Biochemist: The target is Redoxin from Pseudomonadota, and the site is an awkward mixture. There is a broad aromatic surface at W62, a turn at G64 and P65 with exposed backbone, charges of both signs at R67, K105 and D127, and a loop from G147 to L149 that offers both backbone and a greasy side chain. A binder has to cover the oily parts without burying polar groups that have no partner. These are the two chains.

Target sequence: MRITIVAITLLVATGLTNVTQAALPAPGSTAPDFALKSASGRNIRLSELRGQVVLINFWASWCGPCRQELPLLEKLQERYRSAGFTLLAISIDDDRKNADAMLGKLGVKLAPLYDGDKRVAKRYDVDTMPATLIVDRDGRVRYVHRGFLSGYEQKYEQQVRELLTR

Starting binder: MTIKELLELFKEYNPDYYEPSVYKYEVFTDGDYTVYRLWVQFKDDDDKYKYVRSEFYFDKDNNLVDQSEKLLN

Predicted structure:
């Protein structure tokens, strides 16, 4: 039961509470840890990737701009994997077969992570797709991108290279 | 832009959607950006209707600079 204090409308909001705000983890914050099953059969835990630059990408098979982005992210991983870069492409599809079918249609051979119950997406406050976070070697979020358009991959590459050379 | 033109814009940047239809849209300003927010109905691989809200951001020079989507029920 909510107590309404309408008479003090100048305080507008419940104040500082960010509990109701849908926002991806802020730059400078520690990326929330998680473990998800990969298409390769391994469980991948973010906190075990310390020492690497990690690009976390939330996508779904129904998401048009996500489908545009995935082939470009695969190329980025191929180029920088040996330099200490890891791509975590997290599908929020309810049925992993939809995610797998879409990657097949795109000719993309990366092994996604599956978040079918959306627990990781909820922890990251993912609202719109795609959502991309670039995490440094210490596990801190450095860049956050919402949406995608052709050309963004150059921005991702510049940011990944910057973090790899630190 | 008309709803027909917005549908063509959507299809240009989202060619993989099956039978998309724009049934509502809004236009508003966000800082220096003009935002076209579209409500789009389409069919998934199981021939079930899906609904997305798609947003297209245009800068002050009228260049498209961002697209994002939110799944609706």
């Amino acid at each position: 039961m909510r107590i309404t204090i309408v008479a003090i409308t100048l305080l507008v909001a419940t104040g500082l509470t960010n509990v109701t705000q849908a926002a991806l983890p802020a730059p400078g914050s520690t990326a929330p840890d998680f473990a998800l099953k990969s298409a390769s059969g391994r469980n991948i835990r973010l906190s075990e990737l310390r020492g690497q630059v990690v690009l976390i990408n939330f996508w779904a098979s129904w998401c048009g701009p996500c489908r545009q982005e995935l082939p470009l992210l695969e190329k980025l991983q191929e180029r920088y994997r040996s330099a200490g870069f890891t791509l975590l492409a997290i599908s929020i599809d309810d049925d992993r077969k939809n995610a797998d079918a879409m990657l097949g249609k795109l000719g993309v051979k990366l092994a996604p992570l599956y978040d079918g119950d959306k627990r990781v997406a909820k922890r990251y406050d993912v609202d719109t797709m795609p959502a991309t976070l670039i995490v440094d070697r210490d596990g801190r979020v450095r860049y956050v991108h919402r949406g995608f358009l052709s050309g963004y991959e150059q921005k991702y590459e510049q940011q990944v290279r910057e973090l790899l050379t630190r | 832009m008309t709803i027909k033109e917005l549908l063509e814009l959507f299809k240009e940047y989202n060619p993989d959607y099956y039978e998309p239809s724009v049934y509502k849209y809004e236009v508003f300003t966000d800082g220096d950006y003009t935002v076209y927010r579209l409500w789009v109905q389409f069919k998934d691989d199981d021939d079930k209707y899906k609904y997305v809200r798609s947003e297209f951001y245009f800068d002050k020079d009228n260049n498209l600079v961002d697209q994002s989507e939110k799944l609706l029920n």

Structural biologist: A caution first: the structures are models, and every effect on binding we discuss is a computed interface score, not a laboratory measurement. In the starting model, the binder's last strand does much of the work. Its V65, Q67 and E69 pair with the target's backbone or side chains, its L71 covers the target's W62, and its K70 forms a salt bridge with the target's D127. Y13, D16 and Y17, near the end of the first helix and in the loop after it, reach the target's L149, R67 and G64 region.

Biochemist: Start with D66 on that last strand, which hydrogen-bonds to the target's Y152 and lies against it. I was wondering whether you might tell me if the D66→H change makes this binder a weaker binder of the target.

Structural biologist: Not weaker, just equivalent, by prediction. H66 keeps the hydrogen bond to the target's Y152, adds one to the backbone of R146, and touches G147. The acid's contacts are largely replaced by similar polar ones, which probably explains the tie. The working design keeps D66.

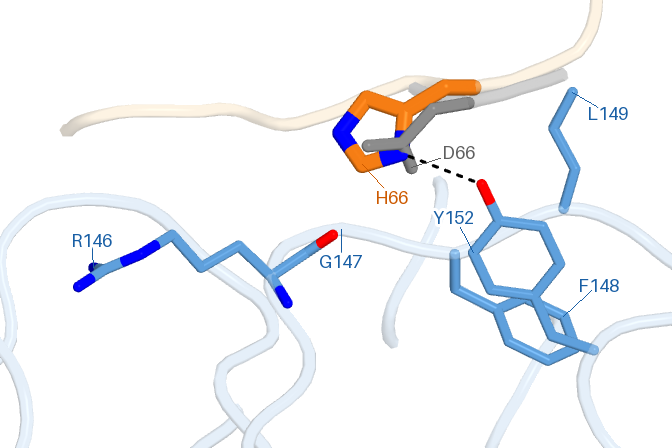
Close-up of D66→H, with the old side chain in gray, the new one in orange and the target's R146, G147, F148, L149 and Y152 in blue. These views use one predicted model apiece and draw its polar contacts as dashes; some don't hold up in repeat predictions, and the text doesn't count them.

Biochemist: Next is K50, on the third strand, which has no lasting contact with the target. In what direction, if any, would K50→Y move binding to the target?

Structural biologist: Upward, according to the model. Y50 lies against the target's W62, where the lysine was doing nothing. An aromatic ring is a natural partner for tryptophan, so the added contact likely accounts for the gain. The binder's Y17 also now hydrogen-bonds to the backbone of the target's S61, and that may contribute. Y50 enters the working design.

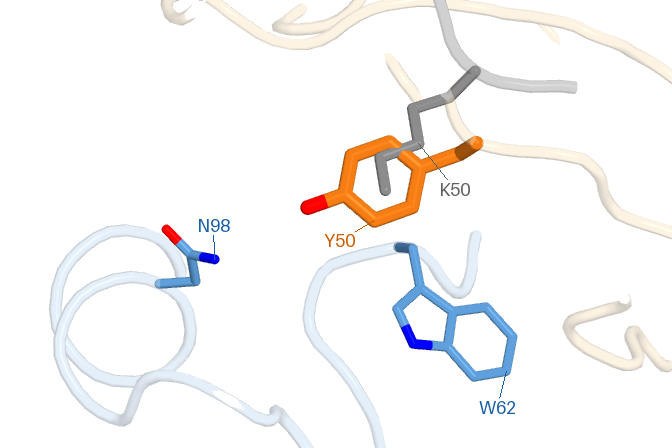
Close-up of K50→Y, with the target's W62 and N98.

Biochemist: Now K70, on the last strand, which forms a salt bridge with the target's D127. Hypothetically, would K70→Y make this binder worse at binding the target or better?

Structural biologist: Worse, and by a large margin in the prediction. Y70 still touches the target's D127 and reaches T128 as well, but the salt bridge is gone. A tyrosine has no positive charge to offer an aspartate, and that is the likeliest reason for the drop. Small shifts elsewhere, with the binder's N14 meeting the target's R67 and Y17 hydrogen-bonding to the backbone of G64 instead of S61, don't make up for it. K70 stays.

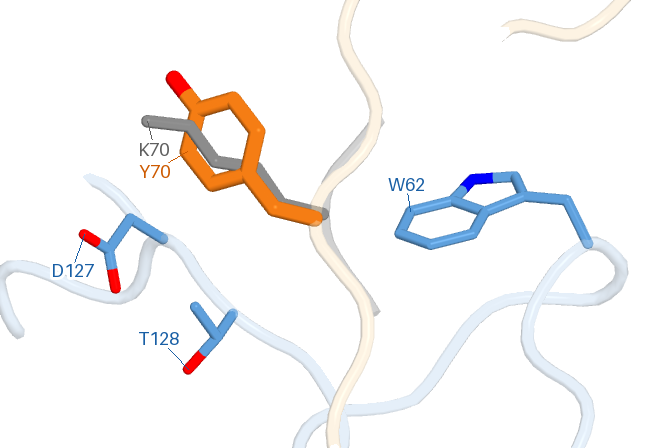
Close-up of K70→Y, with the target's W62, D127 and T128.

Biochemist: One residue back along the strand is E69. Its side chain hydrogen-bonds to the backbone of the target's G64 and rests on P65, while its own backbone pairs with M129. What's the verdict on E69→H?

Structural biologist: Neutral; predicted binding is essentially unchanged. H69 keeps all three of those interactions, so a tie is easy to accept. Around it, the binder's Y13 loses its contacts with the target's G64 and Q68, and Y17 again trades the backbone of S61 for that of G64. The working design retains E69.

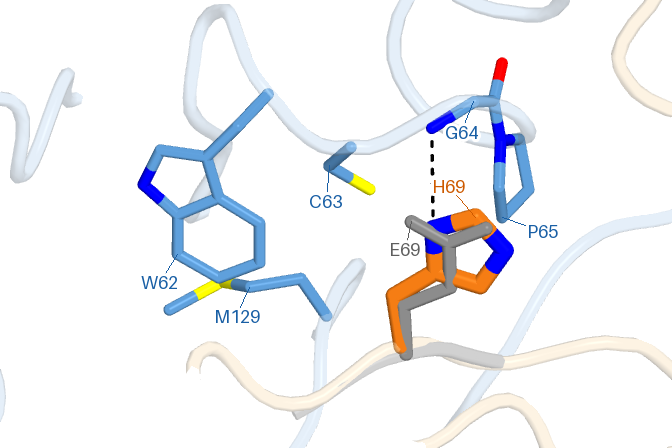
Close-up of E69→H, with the target's W62, C63, G64, P65 and M129.

Biochemist: Y17 keeps coming up. It sits in the loop after the first helix, and in the working design it lies on the target's W62 and hydrogen-bonds to the backbone of S61. Would you be able to tell me whether Y17→F damages the interface between this binder and the target?

Structural biologist: No, it likely benefits binding, in the model's estimate. F17 gives up the hydrogen bond to S61 but keeps its place on the target's W62. The replacement removes a single hydroxyl, so the inference is that a plain, greasy ring suits this spot better than one with a polar group to satisfy. F17 is carried forward.

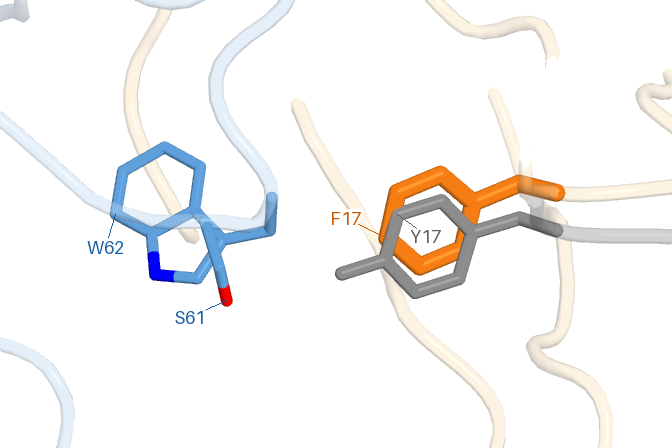
Close-up of Y17→F, with the target's S61 and W62.

Biochemist: Then Y13, on the first helix, which rests on the target's G64 and Q68. I was wondering whether you might tell me if the Y13→H change makes this binder a weaker binder of the target.

Structural biologist: Not weaker, just equivalent, as far as the prediction can tell. H13 meets the same two target residues, G64 and Q68. The smaller, more polar ring seems to do the same modest job as the tyrosine. Y13 remains in the working design.

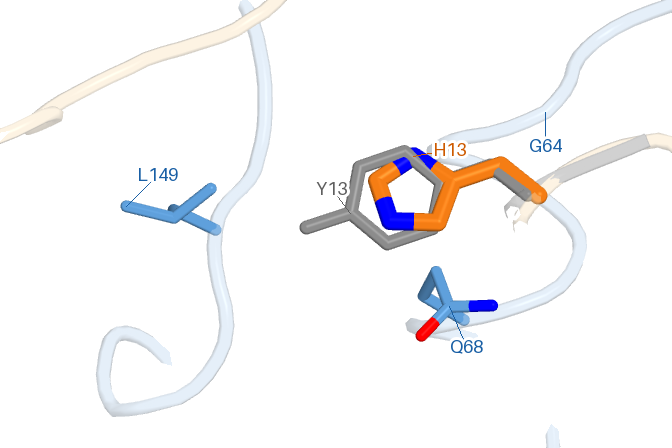
Close-up of Y13→H, with the target's G64, Q68 and L149.

Biochemist: F42 is on the second strand, at the fringe of the target's W62 and only grazing it. In what direction, if any, would F42→H move binding to the target?

Structural biologist: No direction; the predicted binding stays put. H42 loses even that glancing touch on W62. There was little contact to lose, which is probably why nothing moves. F42 stays.

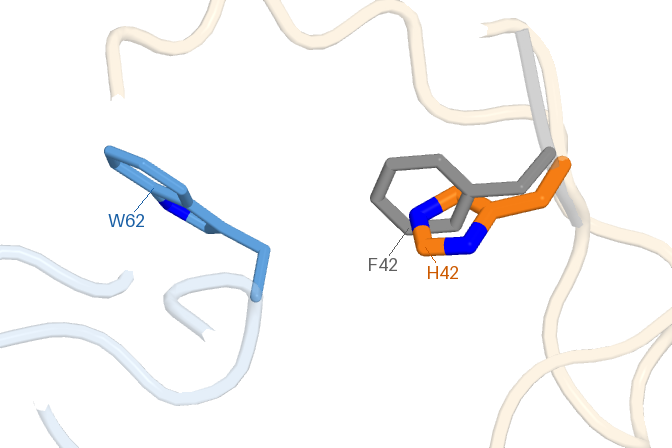
Close-up of F42→H, with the target's W62.

Biochemist: L71, near the end of the last strand, also covers the target's W62. Hypothetically, would L71→E make this binder worse at binding the target or better?

Structural biologist: Worse, with a large predicted loss. On paper E71 looks busy: it still lies against the target's W62 and even gains a hydrogen bond to it. The likely trouble is that a charged carboxylate is a poor substitute for a greasy side chain on an aromatic surface, because it must shed water to sit there. One hydrogen bond doesn't appear to repay that cost. L71 stays.

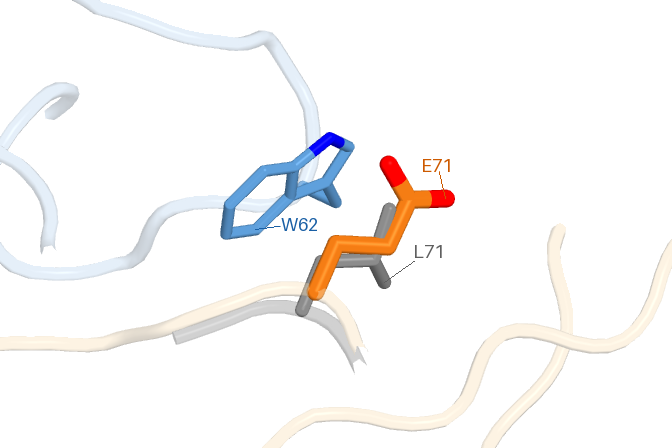
Close-up of L71→E, with the target's W62.

Biochemist: Let's return to position 66. In the current working design, D66 hydrogen-bonds to the target's Y152 and to the backbone of F148. What's the verdict on D66→N?

Structural biologist: Favourable: binding is predicted to improve. N66 hydrogen-bonds to the target's backbone at both R146 and F148, and it touches G147 and Y152. It gives up the side-chain hydrogen bond to Y152. A neutral amide, which can both give and accept hydrogen bonds, seems well matched to exposed backbone. Losing the negative charge can't be the whole story, since H66 also removed the acid and only tied, though in an earlier version of the design. N66 joins the working design.

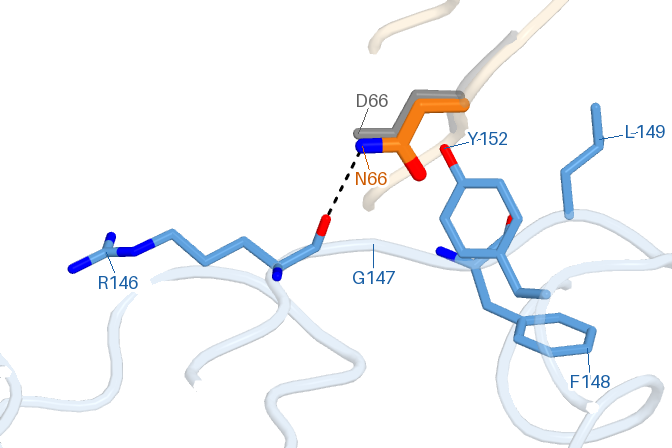
Close-up of D66→N, with the target's R146, G147, F148, L149 and Y152.

Biochemist: Its neighbour Q67 lies on the target's P65, and its backbone pairs with that of F148. Would you be able to tell me whether Q67→I damages the interface between this binder and the target?

Structural biologist: No, it likely benefits binding, again by computation. I67 keeps the backbone pairing with F148 and the contact with P65, and adds one with the target's L149. Between a proline and a leucine, a branched hydrocarbon side chain plausibly fits better than a polar amide. The binder's V52 also comes to rest on the target's W62, so part of the gain may arise there. I67 is carried forward.

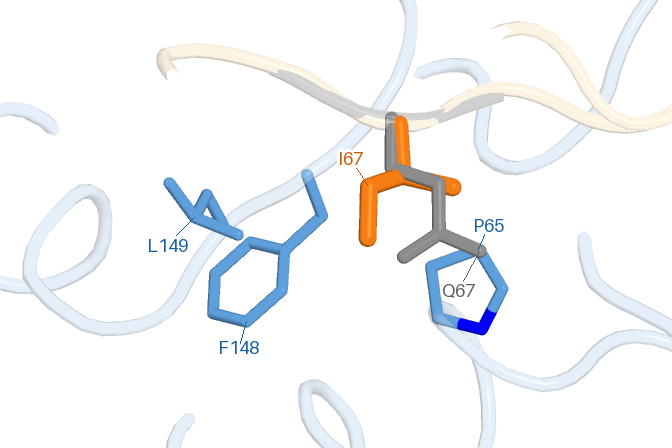
Close-up of Q67→I, with the target's P65, F148 and L149.

Biochemist: Next along is S68, which makes only marginal contact with the target's T128, M129 and G147. I was wondering whether you might tell me if the S68→T change makes this binder a weaker binder of the target.

Structural biologist: Not weaker, just equivalent, in the model. T68 settles more firmly against the target's T128. That is one extra methyl group at the edge of the interface, perhaps too little to register. S68 is kept.

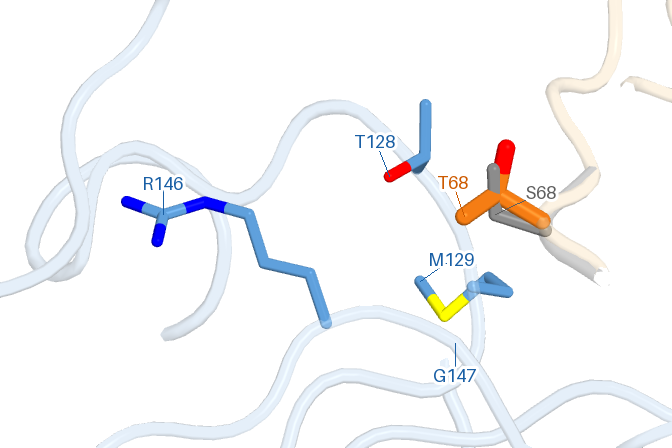
Close-up of S68→T, with the target's T128, M129, R146 and G147.

Biochemist: D44, at the end of the second strand, has no lasting contact with the target. In what direction, if any, would D44→L move binding to the target?

Structural biologist: No direction; predicted binding holds level, although the contacts rearrange. L44 reaches the target's S61 and W62, the binder's F42 joins it on W62, and D45 forms a salt bridge with K105. Against that, V52 comes away from W62, D16 leaves K105, and Y13 swaps G64 for L149. The gains and losses may simply offset each other. D44 stays.

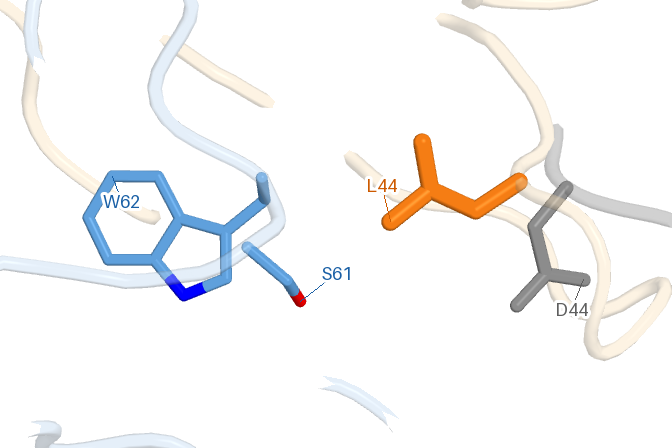
Close-up of D44→L, with the old binder laid onto the new pose and the target's S61 and W62 shown.

Biochemist: Position 66 once more, now starting from the asparagine. Hypothetically, would N66→S make this binder worse at binding the target or better?

Structural biologist: Worse, by a plain margin in the prediction. S66 keeps the hydrogen bond to the backbone of R146 but loses the one to F148, along with the contacts to G147 and Y152. Serine is probably too short to cover what asparagine covers. Elsewhere, V52 leaves the target's W62, while Y13 gains a hydrogen bond to the backbone of S150 and the binder's R53 a salt bridge with D127, so the side chain at 66 may not be the only cause. N66 stays.

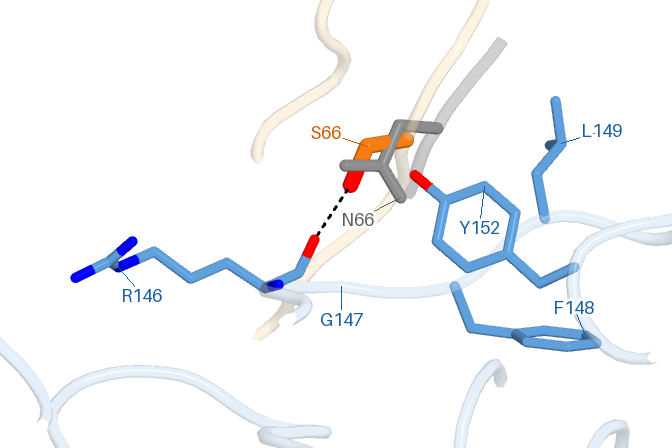
Close-up of N66→S, with the target's R146, G147, F148, L149 and Y152.

Biochemist: S21 is on the first strand, away from the target. What's the verdict on S21→K?

Structural biologist: Neutral. Binding is predicted to be unchanged. Neither the serine nor the lysine makes a lasting contact with the target, so the added positive charge has no evident partner there. The working design keeps S21.

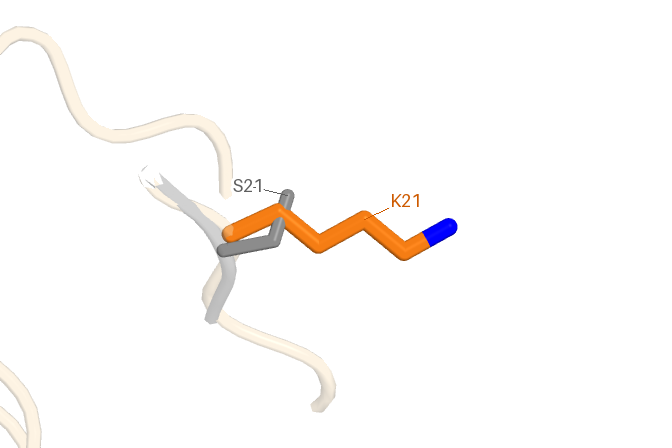
Close-up of S21→K, where no target residue is close enough to be drawn.

Biochemist: D30 is on the same strand and also clear of the target. Would you be able to tell me whether D30→E damages the interface between this binder and the target?

Structural biologist: No, binding likely holds, by the same kind of estimate. The charge is the same, the side chain is one carbon longer, and neither version meets the target. D30 stays.

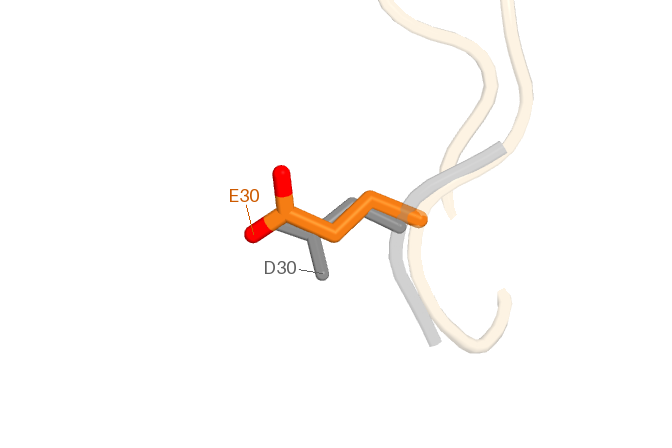
Close-up of D30→E, where no target residue is close enough to be drawn.

Biochemist: What about D45, in the loop after the second strand? It formed a salt bridge with the target's K105 in the starting model but only brushes that residue now. I was wondering whether you might tell me if the D45→I change makes this binder a weaker binder of the target.

Structural biologist: Not weaker, just equivalent, on the computed ranking. I45 has no lasting contact with the target, but the binder's D16 now forms a salt bridge with K105. A second acid within reach of that lysine may be why losing the first costs so little. D45 remains.

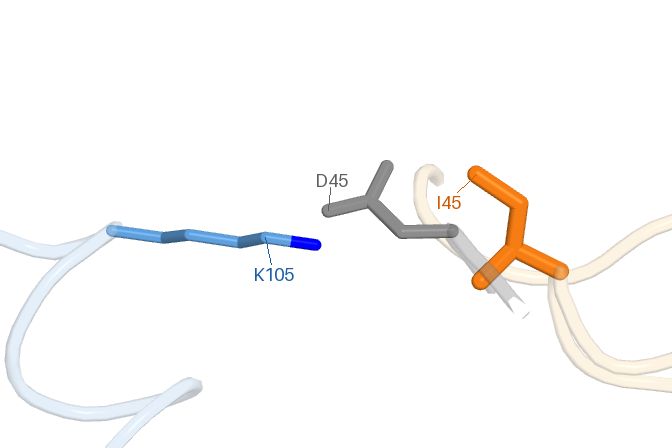
Close-up of D45→I, with the target's K105.

Biochemist: That brings us to D16 itself, in the loop after the first helix, with its salt bridge to the target's R67 and its contact with K105. In what direction, if any, would D16→G move binding to the target?

Structural biologist: No direction; it stays put in the prediction, which is surprising for a lost salt bridge. G16 hardly meets the target's R67, but its neighbours do: P15 hydrogen-bonds to R67 through its backbone, and F17 leans on that residue. Y13 also moves from G64 and Q68 to L149. These new contacts may compensate, though they don't prove it. D16 is retained.

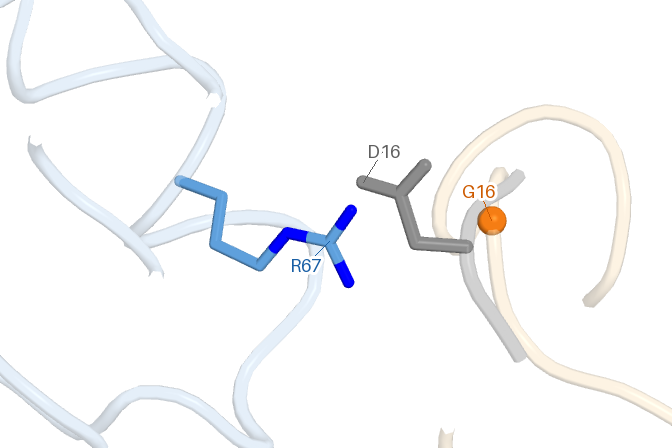
Close-up of D16→G, with the old binder laid onto the new pose and the target's R67 shown.

Biochemist: So where does the working design end up?

Structural biologist: It carries four replacements, Y17→F/K50→Y/D66→N/Q67→I, and is predicted to bind far better than the starting binder. The modelled interface is a confident one, but whether the protein binds at all is unknown.

Final binder: MTIKELLELFKEYNPDFYEPSVYKYEVFTDGDYTVYRLWVQFKDDDDKYYYVRSEFYFDKDNNLVNISEKLLN

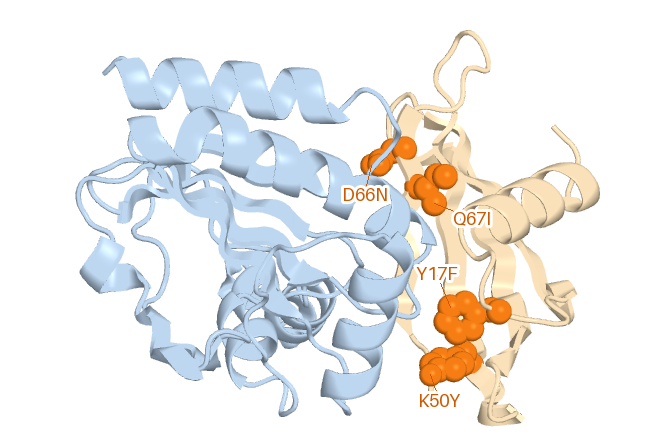
The whole final complex, with the target in pale blue, the binder in pale orange, and the side chains that differ from the start as orange spheres.

Biochemist: What, then, does this target want from a binder?

Structural biologist: Above all, the predictions favor greasy cover over the target's W62. They favor phenylalanine over tyrosine at position 17, tyrosine over lysine at 50, and leucine at 71, where a glutamate is costly even though it hydrogen-bonds. Position 70 calls for a positive charge facing the target's D127, and an aromatic ring there is no replacement.

At position 66, the predictions favor a neutral side chain long enough to reach the target's backbone around R146 and F148. Asparagine does best, aspartate and histidine were level with each other in an earlier version, and serine falls short of asparagine. At 67, isoleucine suits the gap between the target's P65 and L149 better than glutamine, although V52's shift onto W62 leaves some doubt about how much of the credit it deserves.

Other positions look forgiving, at least for the single replacement tried at each. Histidine is tolerated at 13, 42 and 69, and changes at 16, 44, 45 and 68 leave the prediction level, as do those at 21 and 30, away from the target. What to avoid is a charge placed on W62, the loss of the lysine that answers D127, and the assumption that an extra hydrogen bond always helps. Y17→F gives one up and is predicted to improve, while L71→E gains one and is predicted to fall far behind.